# Shaping a minibinder against the flavoprotein FprA

The starting design is a 76-residue minibinder that rests its loops, first helix and last two strands against FprA, a type A flavoprotein from Syntrophoarchaeum. Every structure and outcome here is computed, and none comes from a measurement.

The target sequence, possibly a single domain: MTKVLVVYYSRTKNTERMAEAIAEGVESAGSEAILKSVYSVNNDDVLAADAIIAGTPTQNKRVPSKMMSFINGLNDLELDGKLGASFGSYGWSGEAVGILNSELEKIGIKLAGKGLRIKRTPKDKDLDRCRELGRTVVEAAS

The starting binder: DEDVKTVILARIIEAIENIDEFAVRVTFSDGSVVEIYDEDIAGVYSSLTAVIGKLRRFTFELENGKFYLDTMKLLR

Predicted complex (target, then binder):
């Protein structure tokens, strides 16, 4: 059974709600979702996962430092070729998802898509898109 | 359940004040005031600071009684 790590940083509830919906999508596709914040995730979670879906809001046109610290720590692991994707909420600007994609690629992670950005509070349709991202990652990992 | 409305103002920013973790207060040269909310308020603050004293067309989205900055553009 495919195991998918959904790891996120969130200051409001916006990115957290996206992460929860993505995890629902992973499980609806028949895989195990491991949902962790950047404060609770560890290297064993990353190594055990067949795919990593990382989520972050945008903060001042950048990836928040806590999420960047997690990503930088992945350089100590053998992750080349592991499947990944990114997501996040945004307000004024939404650069973080694109930046996170670039950082994951530098580590050698293969992206399952362009990432998912949702402006402000996710609505029901936005959460459906999050569930579809989870399903897409499972399909790509199979 | 989208109760989102668009508000368009042509104004000159006189002052910007941080009022909490996710909000700033903007005072315009005509004395009007808007309190802007954003999960990335630091990004909003930086962008607004760059246009202090300059005439701009601001588009806001009003959602749940809060103003969110959508665009700020030059008037033609």
């Amino acid at each position: 059974m495919t195991k998918v790590l959904v790891v996120y940083y969130s200051r409001t509830k916006n990115t957290e709600r996206m992460a929860e919906a993505i995890a629902e999508g992973v499980e609806s596709a028949g895989s195990e979702a491991i949902l962790k914040s950047v404060y609770s995730v560890n290297n064993d979670d990353v190594l055990a996962a067949d795919a990593i879906i990382a989520g972050t809001p945008t903060q001042n046109k950048r990836v928040p430092s806590k999420m960047m610290s997690f990503i930088n720590g992945l350089n100590d692991l053998e992750l080349d070729g592991k499947l990944g994707a990114s997501f996040g909420s945004y307000g004024w600007s939404g650069e973080a998802v694109g930046i996170l994609n670039s950082e994951l690629e530098k580590i050698g992670i293969k992206l399952a898509g362009k990432g998912l950005r949702i402006k402000r509070t996710p609505k029901d349709k936005d959460l459906d898109r999050c569930r579809e991202l989870g399903r897409t990652v499972v399909e790509a990992a199979s | 359940d989208e109760d989102v409305k668009t508000v368009i103002l042509a104004r000159i920013i006189e002052a910007i004040e941080n009022i909490d973790e996710f909000a700033v207060r903007v005072t315009f040269s005509d004395g009007s005031v808007v309190e802007i909310y954003d999960e990335d308020i630091a990004g909003v603050y930086s962008s607004l600071t760059a246009v202090i004293g300059k005439l701009r067309r601001f588009t806001f989205e009003l959602e749940n009684g809060k103003f969110y900055l959508d665009t700020m553009k030059l008037l033609r």

The binder's acidic loop, Asp38 to Asp40, lies between two target segments, Thr58 to Asn60 and Ser89 to Trp92. The binder's Val44, Ser47 and Leu69 gather around the target's Trp92. At the edges, its Glu21, Glu61, Glu63 and Asp70 pair with the target's Arg11, Lys119, Arg120 and Lys123.

Each trial is compared with the reference, the best design up to that point. Replacements always refer to binder residues.

## Around the target's Trp92

The first trial puts alanine in place of Gly43, in the first helix. Under this replacement, predicted binding is better. Glycine only grazes the target's Asn60 and Trp92, whereas alanine rests against its Lys61, and the binder's Asp40 gains hydrogen bonds to the target's Ser93 and Lys61 backbone. The methyl group plausibly fills a gap while steadying the helix. Ala43 enters the reference.

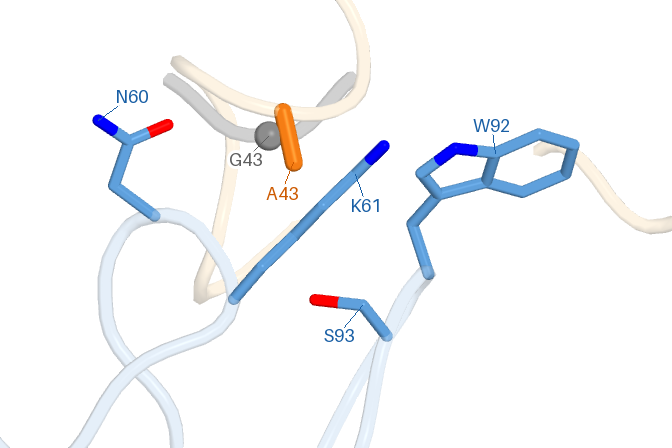
Alanine in place of Gly43 near the target's Asn60, Lys61, Trp92 and Ser93, with the old side chain gray, the new one orange and target residues blue. Each close-up shows one of several predicted models, with close polar atoms joined by dashes; the text follows the consensus of the predictions, so the two can differ.

Next come glutamate in place of Val4, aspartate in place of Ser47 and isoleucine in place of Leu69. This set falls far below the reference in the predictions, with no reliable placement on the target. Loop residue Val4 has no lasting contact to lose, while Ser47 and Leu69 both touch the target's Trp92. Altering both together may unsettle that patch, but no single replacement can be blamed.

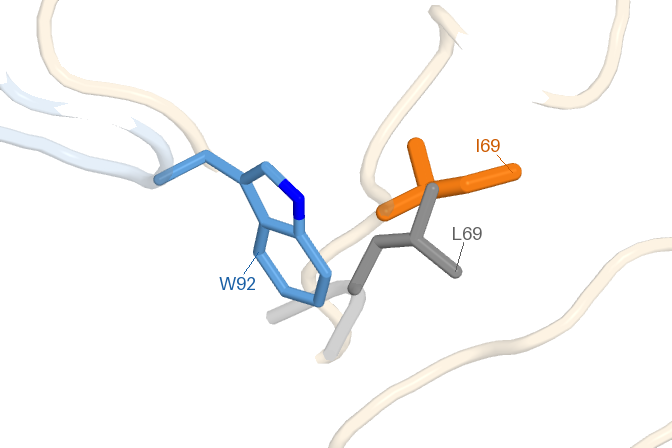
Isoleucine in place of Leu69, beside the target's Trp92.

Another trial combines glutamate in place of Val4, asparagine in place of Asp38 and valine in place of Glu61. Provided these are present, the binder's modelled hold tightens. Glu4 forms a salt bridge with the target's Arg120, as does the binder's Asp70, while Val61 trades its predecessor's salt bridge for packing against that arginine. Asn38 hydrogen-bonds to the backbone of the target's Gly91 instead of Trp92. The credit cannot be divided, and all three are carried forward.

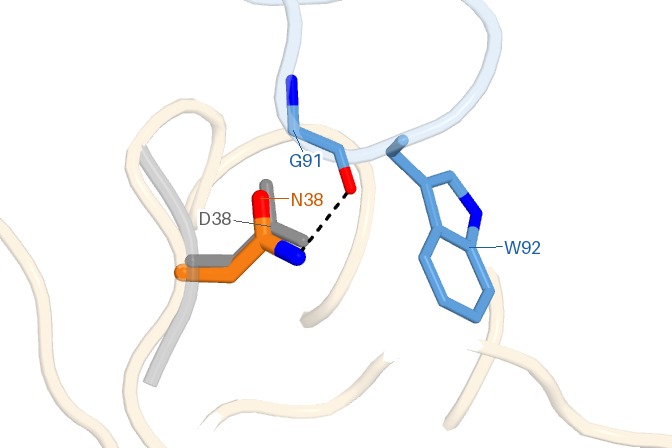
Asparagine in place of Asp38, with the target's Gly91 and Trp92.

## The acidic loop and its neighbors

With isoleucine in place of Glu21, alanine in place of Asp40 and alanine in place of Met72, there is reason to expect much weaker binding. No dependable complex emerges. In the reference, Glu21 pairs with the target's Arg11, Asp40 hydrogen-bonds to its backbone at Asn60 and Lys61, and Met72 leans on its Trp92. Any of these losses could matter.

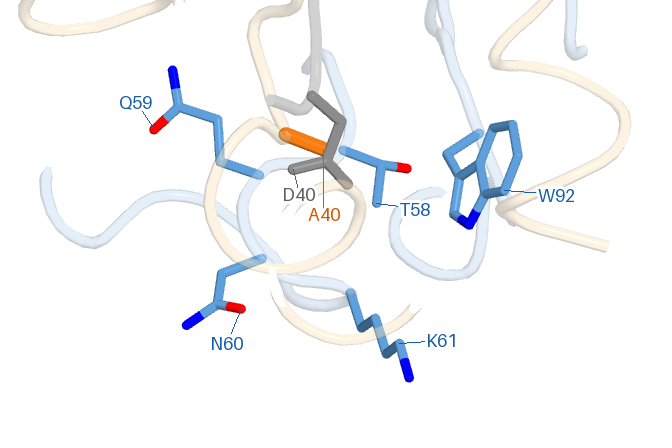
Alanine in place of Asp40, laid onto the reference pose near the target's Thr58 to Lys61 and Trp92.

Were the binder to take glutamate in place of Ser46, the predicted result would be a large loss of binding. This helix position, previously without a stable contact, gains a salt bridge to the target's Lys61. However, the binder's Glu39 loses hydrogen bonds to the target's Asn14 and Ser89, its Phe22 leaves the target's Thr12, and its Asp40 sits near the like-charged target Glu95. The new pairing seems to pull the binder out of register.

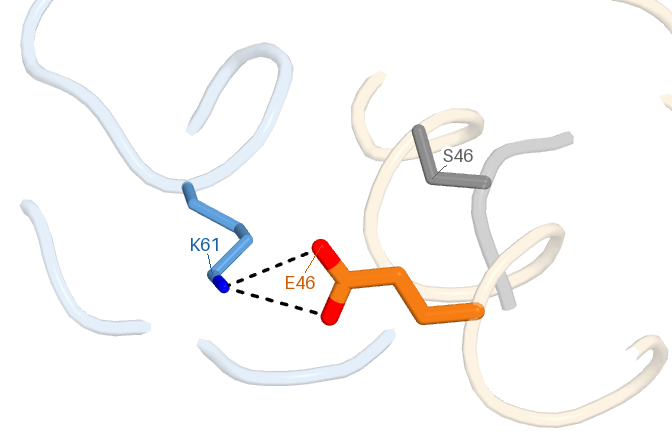
Glutamate in place of Ser46, with the target's Lys61.

Serine in place of Thr71, on the last strand, probably leaves modelled binding about as tight. Threonine only brushes the target's Trp92 and Lys119, and serine still brushes Trp92, so the missing methyl group appears to matter little. The reference stays.

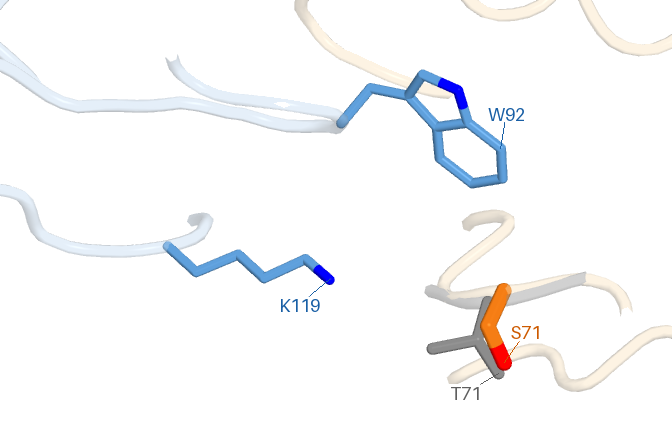
Serine in place of Thr71, near the target's Trp92 and Lys119.

Under aspartate in place of Asn38, aspartate in place of Ala42 and glycine in place of Ala43, predicted binding is worse. Position 38 loses its hydrogen bond to the target's Gly91, and both helix positions go from packing against the target to skimming it. The binder's Glu4 and Asp70 also release the target's Arg120. Despite new hydrogen bonds from the binder's Glu39, the fit looks looser, consistent with alanine's earlier benefit at 43.

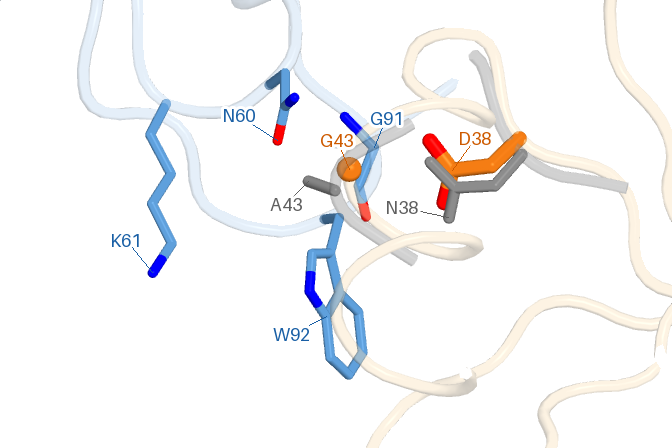
Aspartate in place of Asn38 and glycine in place of Ala43, with the target's Asn60, Lys61, Gly91 and Trp92.

The next set is tryptophan in place of Glu21, asparagine in place of Glu39 and isoleucine in place of Ala43. It trails the reference by a wide computed margin, and its position on the target is uncertain. It removes the charge facing the target's Arg11, shortens the side chain reaching its Asn14 and Ser89, and adds bulk beside its Lys61 and Trp92. Lost polar contacts and crowding are both plausible causes.

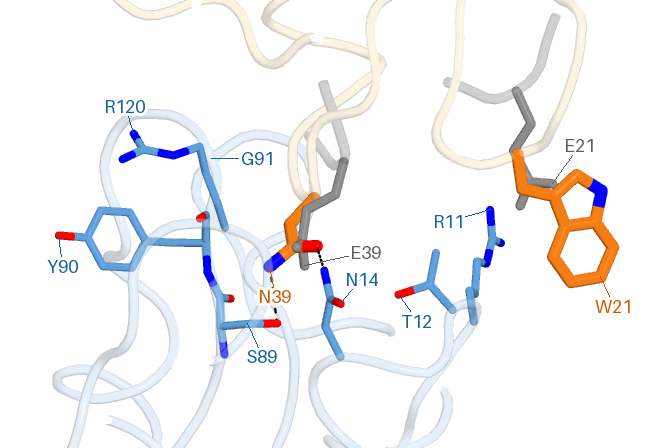
Asparagine in place of Glu39 and tryptophan in place of Glu21, with target residues including Arg11, Asn14 and Ser89.

Provided alanine stands in place of Asp40, with nothing else changed, the predicted hold loosens drastically. No convincing complex forms. Aspartate lies against the target's Gln59 and hydrogen-bonds to the backbone of its Asn60 and Lys61. A carboxylate suits backbone NH groups, and a methyl cannot stand in for it. This loss alone could account for the earlier set containing Ala40.

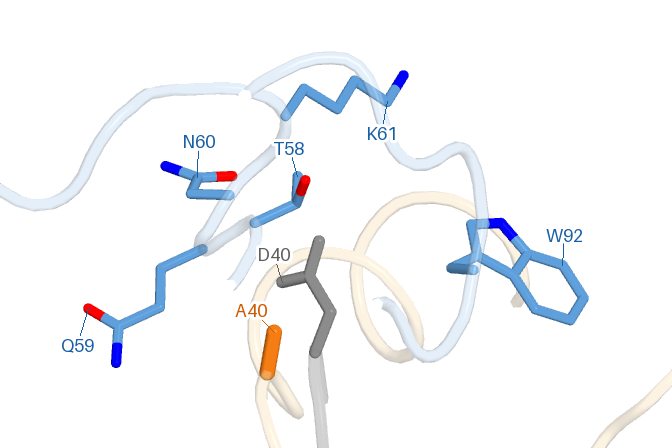
Alanine in place of Asp40, laid onto the reference pose beside the target's Thr58 to Lys61 and Trp92.

## The strands and the loop at position 39

With tyrosine in place of Phe67, isoleucine in place of Leu69 and serine in place of Thr71, there is reason to expect stronger binding. The contacts do not explain it: position 67 stays clear of the target, 69 still presses on its Trp92, and 71 remains marginal. Serine alone was neutral, which suggests a role for one or both of the others. All three join the reference.

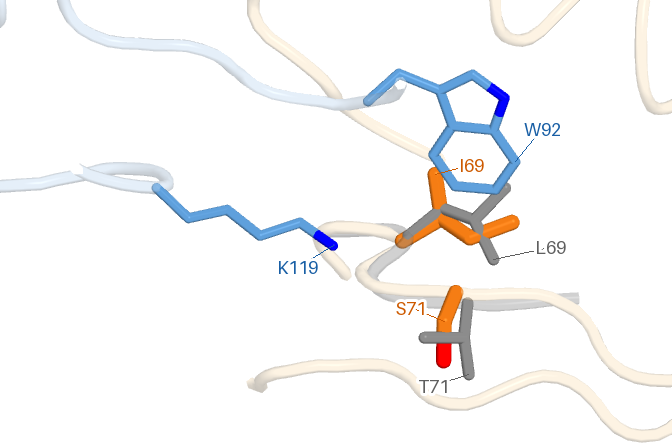
Isoleucine in place of Leu69 and serine in place of Thr71, with the target's Trp92 and Lys119.

Were the binder to carry only asparagine in place of Glu39, the computed result would be a loss of binding. Glutamate hydrogen-bonds to the target's Asn14 and Ser89 and lies along its Ser89 to Gly91. Asparagine makes just a backbone hydrogen bond with the target's Arg11. Being shorter and neutral, it apparently cannot serve the same pocket.

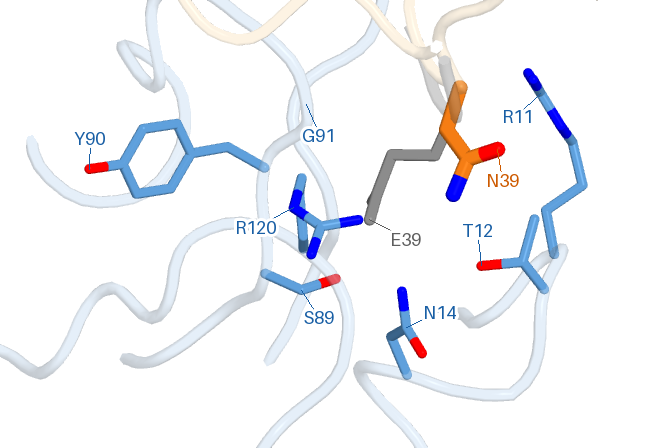
Asparagine in place of Glu39, with target residues including Arg11, Asn14, Ser89 and Tyr90.

Histidine in place of Asn38, glutamine in place of Val61 and tyrosine in place of Asp70 probably leave the binder far weaker, as modelled. It finds no trustworthy pose. The reference uses these positions to contact the target's Gly91, Lys119 and Arg120. Every newcomer is larger, so crowding may contribute, though the culprit is unresolved.

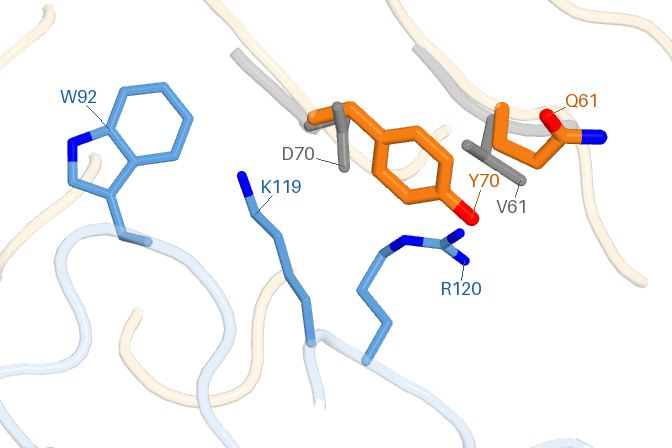
Tyrosine in place of Asp70 and glutamine in place of Val61, laid onto the reference pose near the target's Trp92, Lys119 and Arg120.

Under glutamate in place of Asp1, aspartate in place of Glu39 and asparagine in place of Ser47, predicted binding is much worse. Glu1 settles against the target's Lys123, and Asn47 preserves serine's contacts with its Trp92. Asp39 still reaches the target's Asn14 but loses its Ser89 to Gly91. The shortened side chain is the likeliest cause, suggesting that charge alone is insufficient here.

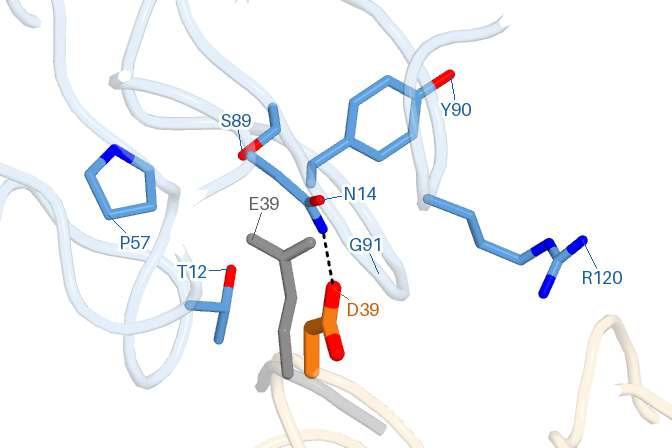
Aspartate in place of Glu39, with target residues including Asn14, Ser89, Tyr90 and Gly91.

## The basic residues and the Ser89 pocket

Leucine in place of Asp70 roughly matches the reference in the predictions. Salt bridges to the target's Lys119 and Arg120 disappear, but the backbone hydrogen bond to Lys119 survives and leucine lies against Arg120. Packing may compensate for the lost charge. The reference keeps aspartate.

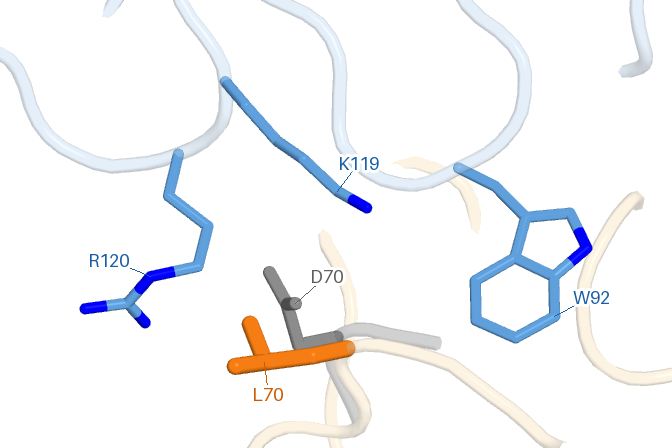
Leucine in place of Asp70, with the target's Trp92, Lys119 and Arg120.

Provided aspartate stands in place of Ser47, the modelled hold tightens. This helix position keeps its hydrogen bond to the target's Trp92, packs less against it, and adds a salt bridge to its Lys61. Unlike Glu46, it reaches that lysine without dislodging the binder's Glu39. Asp47 is carried forward. The reference now contains all three replacements from the second trial, so their effect evidently depends on the surrounding sequence.

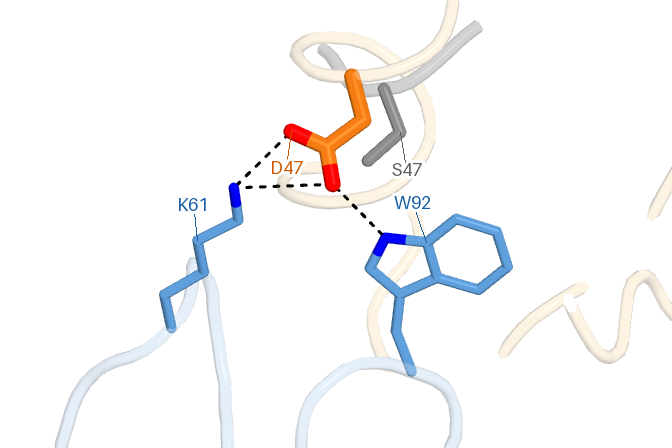
Aspartate in place of Ser47, with the target's Lys61 and Trp92.

With alanine in place of Glu39, there is reason to expect weaker binding. The hydrogen bonds to the target's Asn14 and Ser89 vanish, leaving only a glancing contact with its Gly91. Again, the pocket seems to need a long polar side chain.

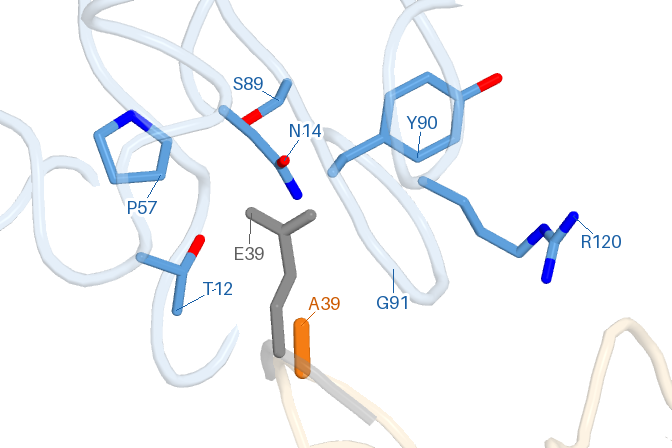
Alanine in place of Glu39, with target residues including Asn14, Ser89, Tyr90 and Gly91.

Were the binder to take leucine in place of Glu39, tyrosine in place of Asp47 and alanine in place of Glu63, predicted binding would fall sharply. No credible placement remains. Leucine cannot hydrogen-bond to the target's Asn14 or Ser89 through its side chain, and tyrosine cannot form a salt bridge with its Lys61. Strand residue Glu63 has no persistent contact in the reference, making the other two the likelier causes.

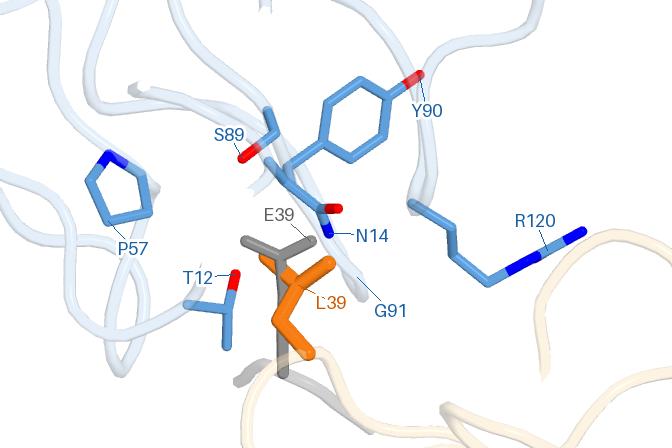
Leucine in place of Glu39, with target residues including Asn14, Ser89, Tyr90 and Gly91.

## What the target wants

The best design carries Glu4, Asn38, Ala43, Asp47, Val61, Tyr67, Ile69 and Ser71. It is predicted to bind far better than the start, with a confidently modelled interface.

Its sequence: DEDEKTVILARIIEAIENIDEFAVRVTFSDGSVVEIYNEDIAAVYSDLTAVIGKLRRFTFVLENGKYYIDSMKLLR

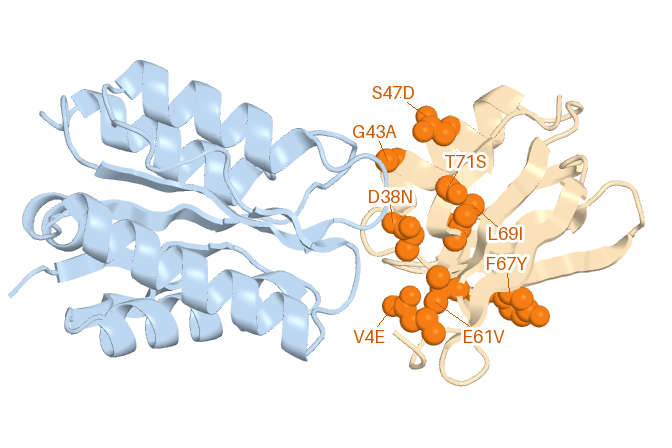
The final complex, with the target pale blue, the binder pale orange and side chains that differ from the start as orange spheres.

The predictions favor two acidic anchors on the binder: Glu39, long enough to reach the target's Asn14 and Ser89, and Asp40, facing its backbone at Asn60 and Lys61. They favor a small alanine at 43 and an aspartate at 47 that engages both the target's Lys61 and Trp92. The binder's Val44, Ile69 and Met72 supply nonpolar packing around that tryptophan. Its Glu4 and Glu21 meet the target's Arg120 and Arg11, though neither was tested alone, while position 70 accepts aspartate or leucine.

The predictions argue against shortening Glu39, removing the carboxylate at 39 or 40, and adding glutamate at 46. Bulky residues at 43 and 47 are suspect, on the evidence of combined replacements only. An extra salt bridge appears worthwhile only when the acidic loop stays seated.